Researcher: The surface this nanobody covers, on a GST N-terminal domain-containing protein, is a stretch of beta strands, their adjoining loops and a neighbouring helix.

The target sequence is MAIEYVTGKNKGRVVLYALSTCGWCNKTKELLREMGIEFSYIYVDLLDGQGREDVISAMEKWNPRGSFPTLVINDKHCIVGFHEDEIREALGK

The starting nanobody is QVQLVESGGGLVQAGGSLRLSCAASGFDYSDNSMAWYRQAPGKQRELVAAIILGILRNYADFVKGRFTISRGNAKNTVYLQMNSLSVEDTAVYYCATLTPRTGRFEPAYWGQGTQVTVSS

Computed backbone of the complex, before any changes:
Amino acid sequence: MAIEYVTGKNKGRVVLYALSTCGWCNKTKELLREMGIEFSYIYVDLLDGQGREDVISAMEKWNPRGSFPTLVINDKHCIVGFHEDEIREALGK
Amino acid sequence: QVQLVESGGGLVQAGGSLRLSCAASGFDYSDNSMAWYRQAPGKQRELVAAIILGILRNYADFVKGRFTISRGNAKNTVYLQMNSLSVEDTAVYYCATLTPRTGRFEPAYWGQGTQVTVSS
Repeated sequence: MAIEYVTGKNKGRVVLYALSTCGWCNKTKELLREMGIEFSYIYVDLLDGQGREDVISAMEKWNPRGSFPTLVINDKHCIVGFHEDEIREALGK
Repeated sequence: QVQLVESGGGLVQAGGSLRLSCAASGFDYSDNSMAWYRQAPGKQRELVAAIILGILRNYADFVKGRFTISRGNAKNTVYLQMNSLSVEDTAVYYCATLTPRTGRFEPAYWGQGTQVTVSS
């Protein structure tokens, strides 16, 4: 399924926009899992039609380039690309 | 306590349109996943449309482009715009919140429903 939910510590709404073939997206996903964070991730390349258009439209509000990964936290903070220190600061202890 | 209130149902001629509304309260909006289901007499309740994470819209095959799910300006409101209605769309329409499970989203809380009746 193109959208997956990962159980973990609730740090608010955490959504990862990704491609299934993207190495940096996988690194971001694994970091979030390692930190035990509750989050959802969306493999945009596994969507088609209206579903893909919906997700791209939502993502472009945060990252107009449409590059991956894009991580949106609490509908407030966006991290584009894999930035381990920034991610740990936003969602860490 | 989660409460869902549907409105906008009624009697409409075949080919006509209706817009259903659902307002939710007492609901944690961090997930923002909601759906419309319907149930005709003697049938099982079936998914009509869902909006997942407040982002992705998903429709049952029988919708065939006739219905559109959308969010209102308030985060806890969803609409179902129903066009080109036929007698087969006659049912009670229910709003539901969706809760995530591994590999799927499934209904958690339900409204009382609103009757839609399509006459030929």

Modeller: Every structure and every change in binding here is computed from modelled interfaces, and none is measured. Numbering runs sequentially along each chain, with no antibody scheme. Each candidate is built on, and compared with, the best design so far, called the reference.

Researcher: What happens with L53D and L56I, both in CDR2?

Modeller: The binder's Leu53 rests on target Ser40 and Ile42, and its backbone hydrogen-bonds to Arg13. Leu56 lies against target Ile3, Leu47, Gly51 and Val55. Predicted binding is weaker, and no reliable pose emerges. A charge beside the nonpolar Ile42 is a plausible cost, though either replacement could contribute.

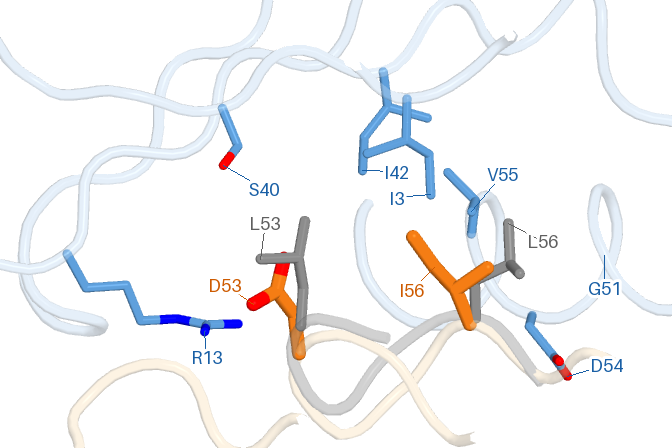
L53D and L56I are overlaid on the reference pose, with old side chains gray, new ones orange and target residues, including Ile3, Ile42 and Val55, blue. These views use one predicted model apiece and draw its polar contacts as dashes; some don't hold up in repeat predictions, and the text doesn't count them.

Researcher: And I55T in CDR2, with R104Y and F105L in CDR3?

Modeller: Ile55 sits on Val55 and Ala58 of the target helix, Phe105 touches target Ile3, and Arg104 has no lasting partner. This candidate comes out behind in the prediction. Its placement is uncertain, but threonine and leucine may shrink the hydrophobic contacts.

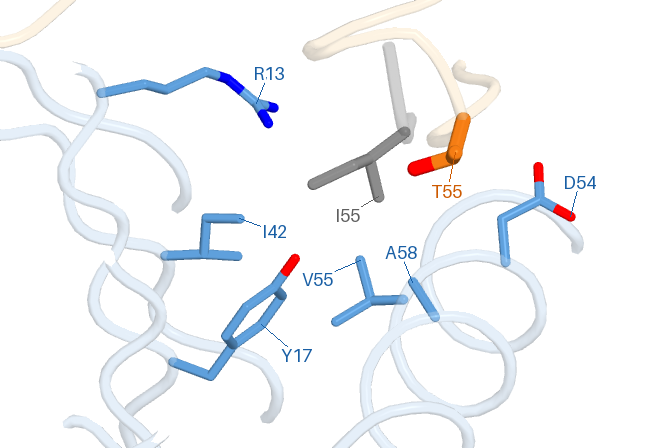
I55T is shown near target Tyr17, Val55 and Ala58.

Researcher: What about N32W, R57Y and G103R, one in each CDR?

Modeller: Asn32 grazes target Arg13, and Gly103 grazes target Met1 and Glu4. Arg57 holds target Asp54 through a salt bridge and a backbone hydrogen bond. Predicted affinity falls, with no dependable geometry. Tyrosine cannot form that salt bridge, although the added bulk elsewhere could matter too.

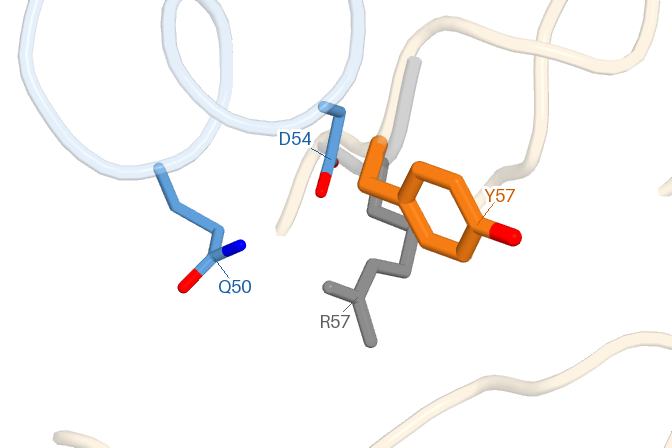
R57Y is laid onto the reference pose beside target Gln50 and Asp54.

Researcher: How do L53S, I55Y and P100M fare?

Modeller: Leu53 and Ile55 cover a target strand and the helix respectively, while Pro100 in CDR3 leans on target Tyr5. The combination is predicted to diminish binding. It disturbs separate packing sites at once and gives no clear pose, so the cause stays open.

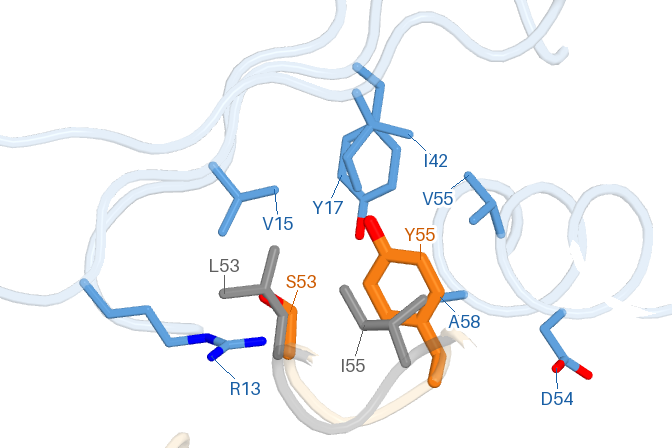
L53S and I55Y are superimposed on the reference pose near target Ile42, Val55 and Ala58.

Researcher: Suppose the replacements are I52D, L56K and R104K.

Modeller: Ile52 in CDR2 brushes target Ile3, which Leu56 also contacts, and Arg104 has no steady partner. Predicted binding is weaker. The new contacts are unresolved, but charged groups near Ile3 would probably lose water without gaining a partner.

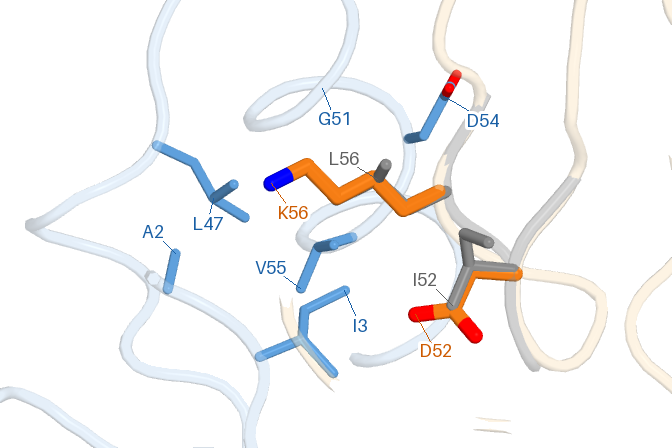
I52D and L56K are placed on the reference pose by target Ile3, Leu47 and Val55.

Researcher: What does I55T do alongside R57K?

Modeller: Both original residues face the target helix, Ile55 at Val55 and Ala58, and Arg57 at Asp54. Predicted affinity falls, and the pose is unsettled. Lysine keeps the charge, so the cost may lie in threonine's polarity, the loss of arginine's broad hydrogen-bonding group, or both.

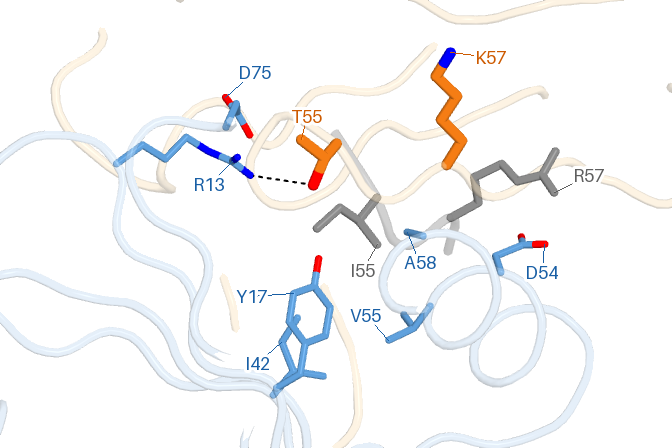
I55T and R57K appear with target Asp54, Val55 and Ala58.

Researcher: And L56V alone?

Modeller: Leu56 reaches from target Ile3 across to Leu47, Gly51 and Val55. Valine is predicted to boost binding, and this candidate becomes the reference. Val56 clearly retains only the Ile3 contact, so added packing does not explain the gain. Perhaps a compact hydrophobic side chain lets the loop settle more easily.

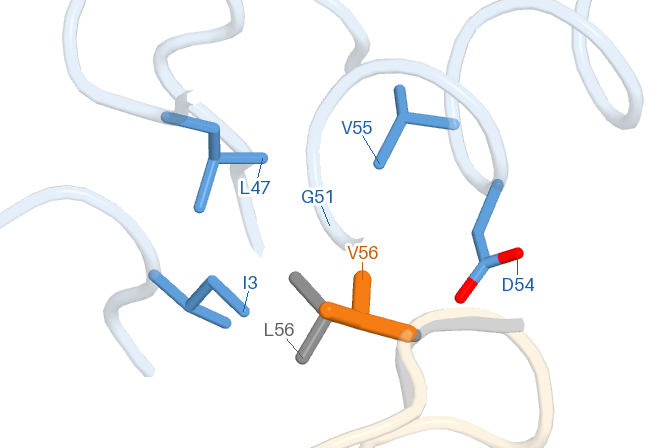
L56V is shown among target Ile3, Leu47, Gly51 and Val55.

Researcher: From there, what about Y29N, V56W and F105Y?

Modeller: Tyr29 in CDR1 skims target Tyr5 and Glu38, while Val56 and Phe105 share target Ile3. The candidate comes out far behind in the prediction, with no trustworthy placement. Tryptophan may crowd the space valine occupies, but its effect is not isolated.

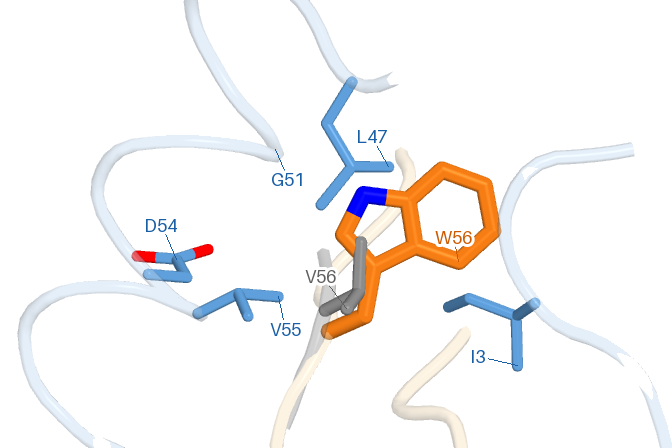
V56W is drawn with target Ile3, Leu47 and Val55.

Researcher: What if the only replacement is V56N?

Modeller: That swaps the valine on target Ile3 for a polar residue of similar size. Predicted affinity falls sharply. No firm pose is available, but the result suggests that being small is not enough, and that this position also needs to be nonpolar.

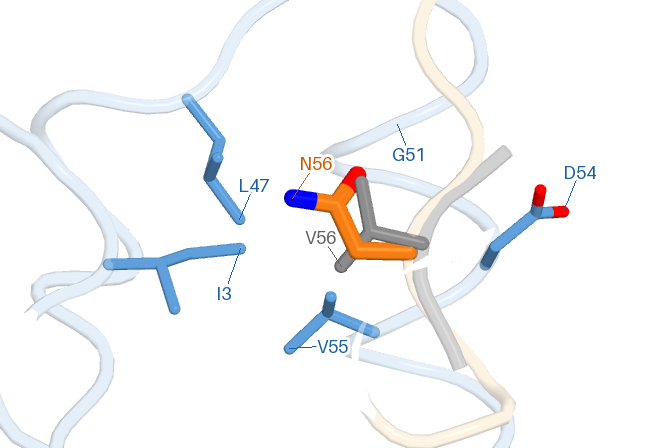
V56N is drawn near target Ile3, Gly51 and Val55.

Researcher: How about S30R and D31Y in CDR1?

Modeller: Ser30 only brushes target Arg13, and Asp31 has no consistent contact. Predicted binding is stronger, so both replacements join Val56 in the reference. Arg30 hydrogen-bonds to target Asn10 and the Gly12 backbone, forms a salt bridge with Glu38, and bonds to Arg13 through its own backbone. Tyr31 lies against target Tyr5, Arg13, Glu38 and Ser40, and hydrogen-bonds to the Val14 backbone. Phe105 also picks up target Met1. The longer side chains seem to bring a little-used loop onto a polar patch, though their shares of the gain cannot be separated.

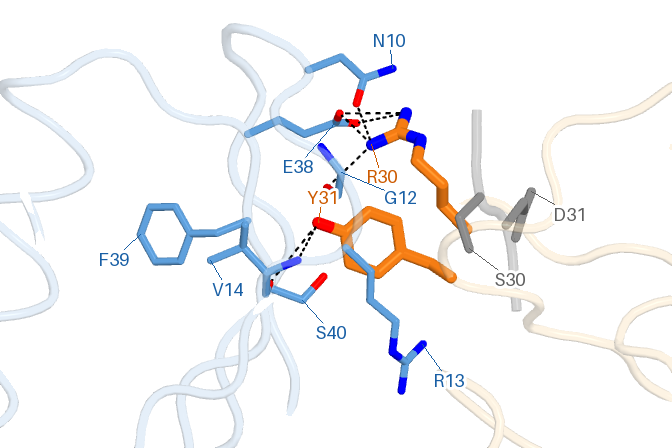
S30R and D31Y are shown with target Asn10, Gly12, Arg13, Val14 and Glu38.

Researcher: What does I55M do?

Modeller: In this reference, Ile55 rests on target Val55. Methionine comes out behind in the prediction. It touches target Tyr17 and Ala58 instead, and Phe105 loses target Met1. A flexible, unbranched chain may fit the helix less snugly.

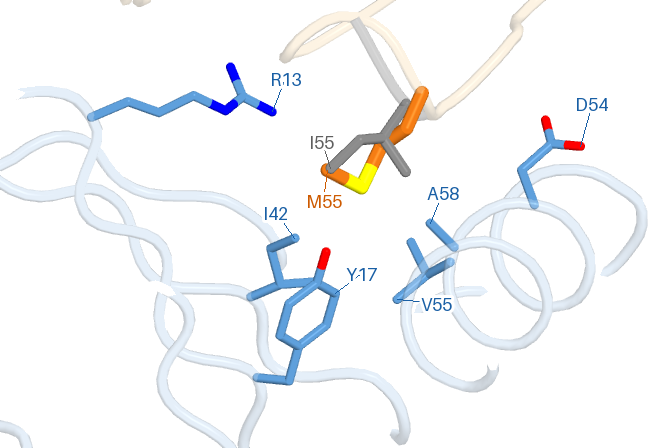
I55M appears beside target Tyr17, Val55 and Ala58.

Researcher: And I55W?

Modeller: The isoleucine on target Val55 gives way to a double ring, and predicted binding is much weaker. The complex has no convincing arrangement, so crowding is only a likely explanation.

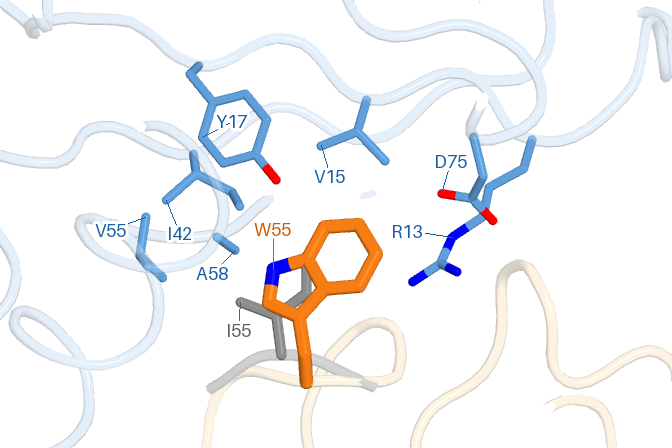
I55W appears with target Tyr17, Ile42 and Val55.

Researcher: What about I55Y by itself?

Modeller: Again the starting contact is with target Val55. Predicted affinity falls steeply. Yet Tyr55 keeps that contact, reaches target Ala58 and hydrogen-bonds to Tyr17, while the binder's Val56 and Arg57 gain helix contacts. Elsewhere, Arg30 loses its bond to target Gly12, and Phe105 leaves target Met1. Accommodating the ring may shift the binder at the other loops' expense, though the contacts hardly explain so large a drop.

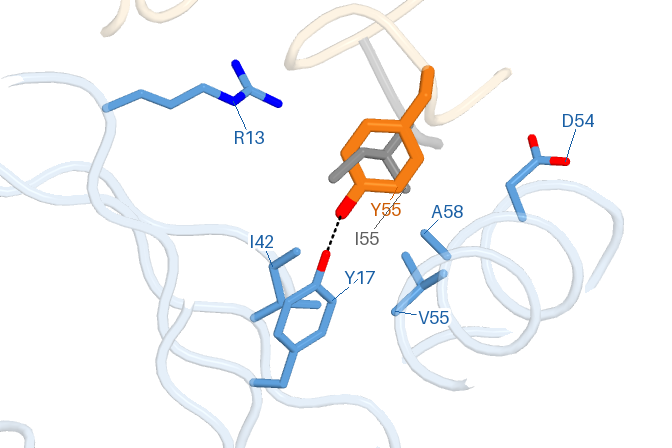
I55Y is shown near target Tyr17, Asp54, Val55 and Ala58.

Researcher: How do L53F and G103V compare with the reference?

Modeller: Leu53 here contacts target Ile3, Ser40 and Ile42, with its backbone bonded to Arg13, and Gly103 just reaches target Met1. The pair is predicted to diminish binding greatly, and the nanobody sits differently. Phe53 meets target Ile3, Leu47, Gln50 and Val55, with a backbone bond to Tyr5, while Val103 pairs with the backbone of target Arg52 and Glu53. The ring may not fit leucine's site, so these contacts probably reflect displacement.

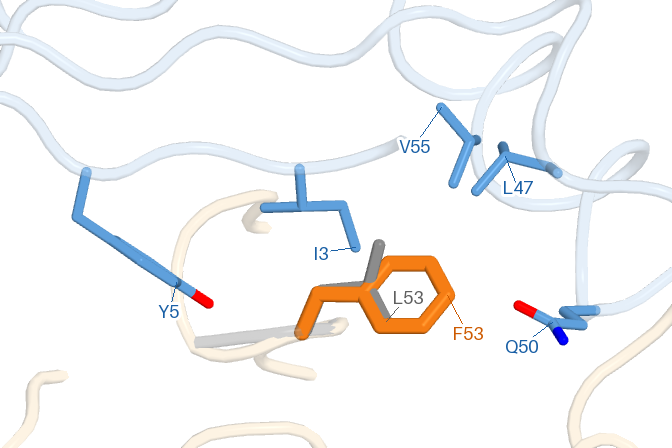
L53F is shown by target Ile3, Tyr5, Leu47 and Val55, with the reference binder laid onto the new pose.

Researcher: What happens with R30N?

Modeller: Arg30 engages target Asn10, Gly12 and Arg13, and pairs with Glu38. Predicted binding is about the same, and the reference keeps arginine. Asn30 preserves the hydrogen bonds to Asn10 and Arg13 without the salt bridge, which suggests the charge is dispensable. Other shifts may offset each other: Gly103 gains a backbone bond to target Glu4, while packing on target Gly51 and Met1 is lost.

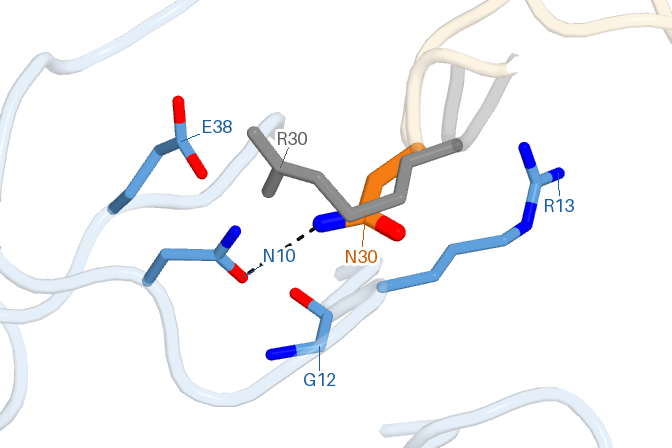
R30N is drawn with target Asn10, Gly12, Arg13 and Glu38.

Researcher: And L53Y with R104F?

Modeller: Leu53 lies among target Ile3, Ser40 and Ile42, and Arg104 has only a glancing contact with target Met1. This candidate lands far behind in the prediction, without a settled pose. As with phenylalanine, a ring at position 53 may be too bulky, although neither candidate isolates it.

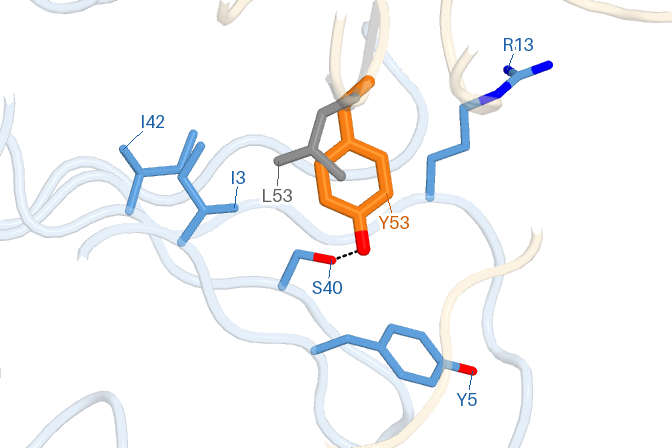
L53Y is shown among target Ile3, Arg13, Ser40 and Ile42.

Researcher: What about T99S, G103V and R104G, all in CDR3?

Modeller: Thr99 has no stable target contact, and Gly103 and Arg104 merely skim target Met1. Predicted affinity rises, and all three enter the reference. Val103 packs against target Met1 and Glu4, Gly104 lightly touches target Met1 and Ile3, and Ser99 remains unengaged. The binder's Thr102 gains a backbone-to-backbone hydrogen bond with target Tyr5, and Tyr29 and Arg30 settle onto target Arg13. In exchange, Leu53 loses its packing on target Ile3 and Ser40, and Phe105 leaves Met1. Glycine's flexibility and valine's surface may together help CDR3 lie along the target strand, but no single replacement can take the credit.

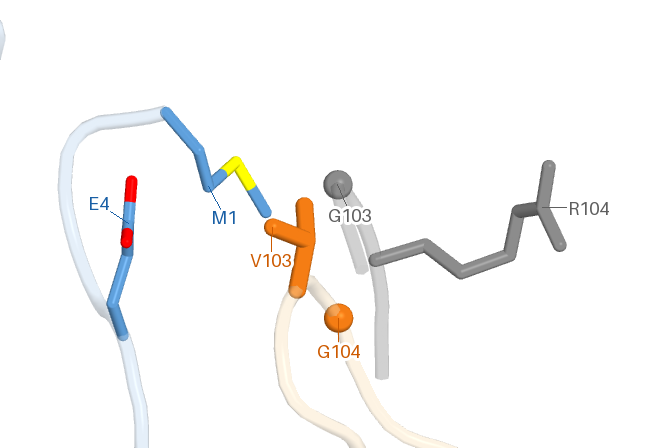
G103V and R104G appear beside target Met1 and Glu4.

Researcher: Which design ranks highest overall?

Modeller: The one carrying S30R, D31Y, L56V, T99S, G103V and R104G. Its predicted binding is far stronger than the starting nanobody's, and its interface is modelled with confidence.

Its sequence is QVQLVESGGGLVQAGGSLRLSCAASGFDYRYNSMAWYRQAPGKQRELVAAIILGIVRNYADFVKGRFTISRGNAKNTVYLQMNSLSVEDTAVYYCATLSPRTVGFEPAYWGQGTQVTVSS

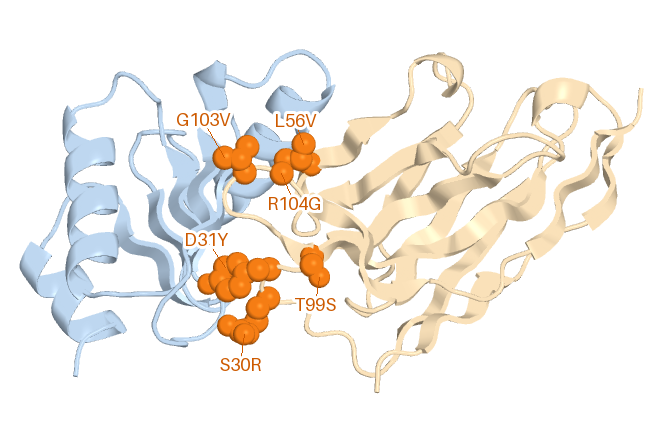
The whole final complex shows the target in pale blue and the binder in pale orange, with side chains that differ from the start as orange spheres.

Researcher: So what does this target want from a binder?

Modeller: The predictions favor nonpolar cover over target Ile3, supplied by the binder's Ile52, Val56 and Phe105, with valine preferred to leucine or asparagine at 56. On the helix, they favor a branched aliphatic Ile55 against target Val55, and the best design keeps Arg57 paired with target Asp54. It also keeps Leu53, whose backbone bonds to target Arg13, and shows a salt bridge from framework Lys75 to target Asp75.

In CDR1, they favor a hydrogen-bonding residue at 30, arginine or asparagine, together with Tyr31 against target Arg13 and Glu38. In CDR3, they favor a loop that follows the target's N-terminal strand, with Pro100 and the Thr102 backbone at Tyr5, and Val103 at Met1 and Glu4, followed by glycine.

The clearest things to avoid are methionine or a large ring at binder position 55 and a polar residue like asparagine at 56. Polar or aromatic residues at 53, charges near target Ile3 and replacing Arg57 also look unfavorable in the predictions, but that evidence comes only from combined replacements.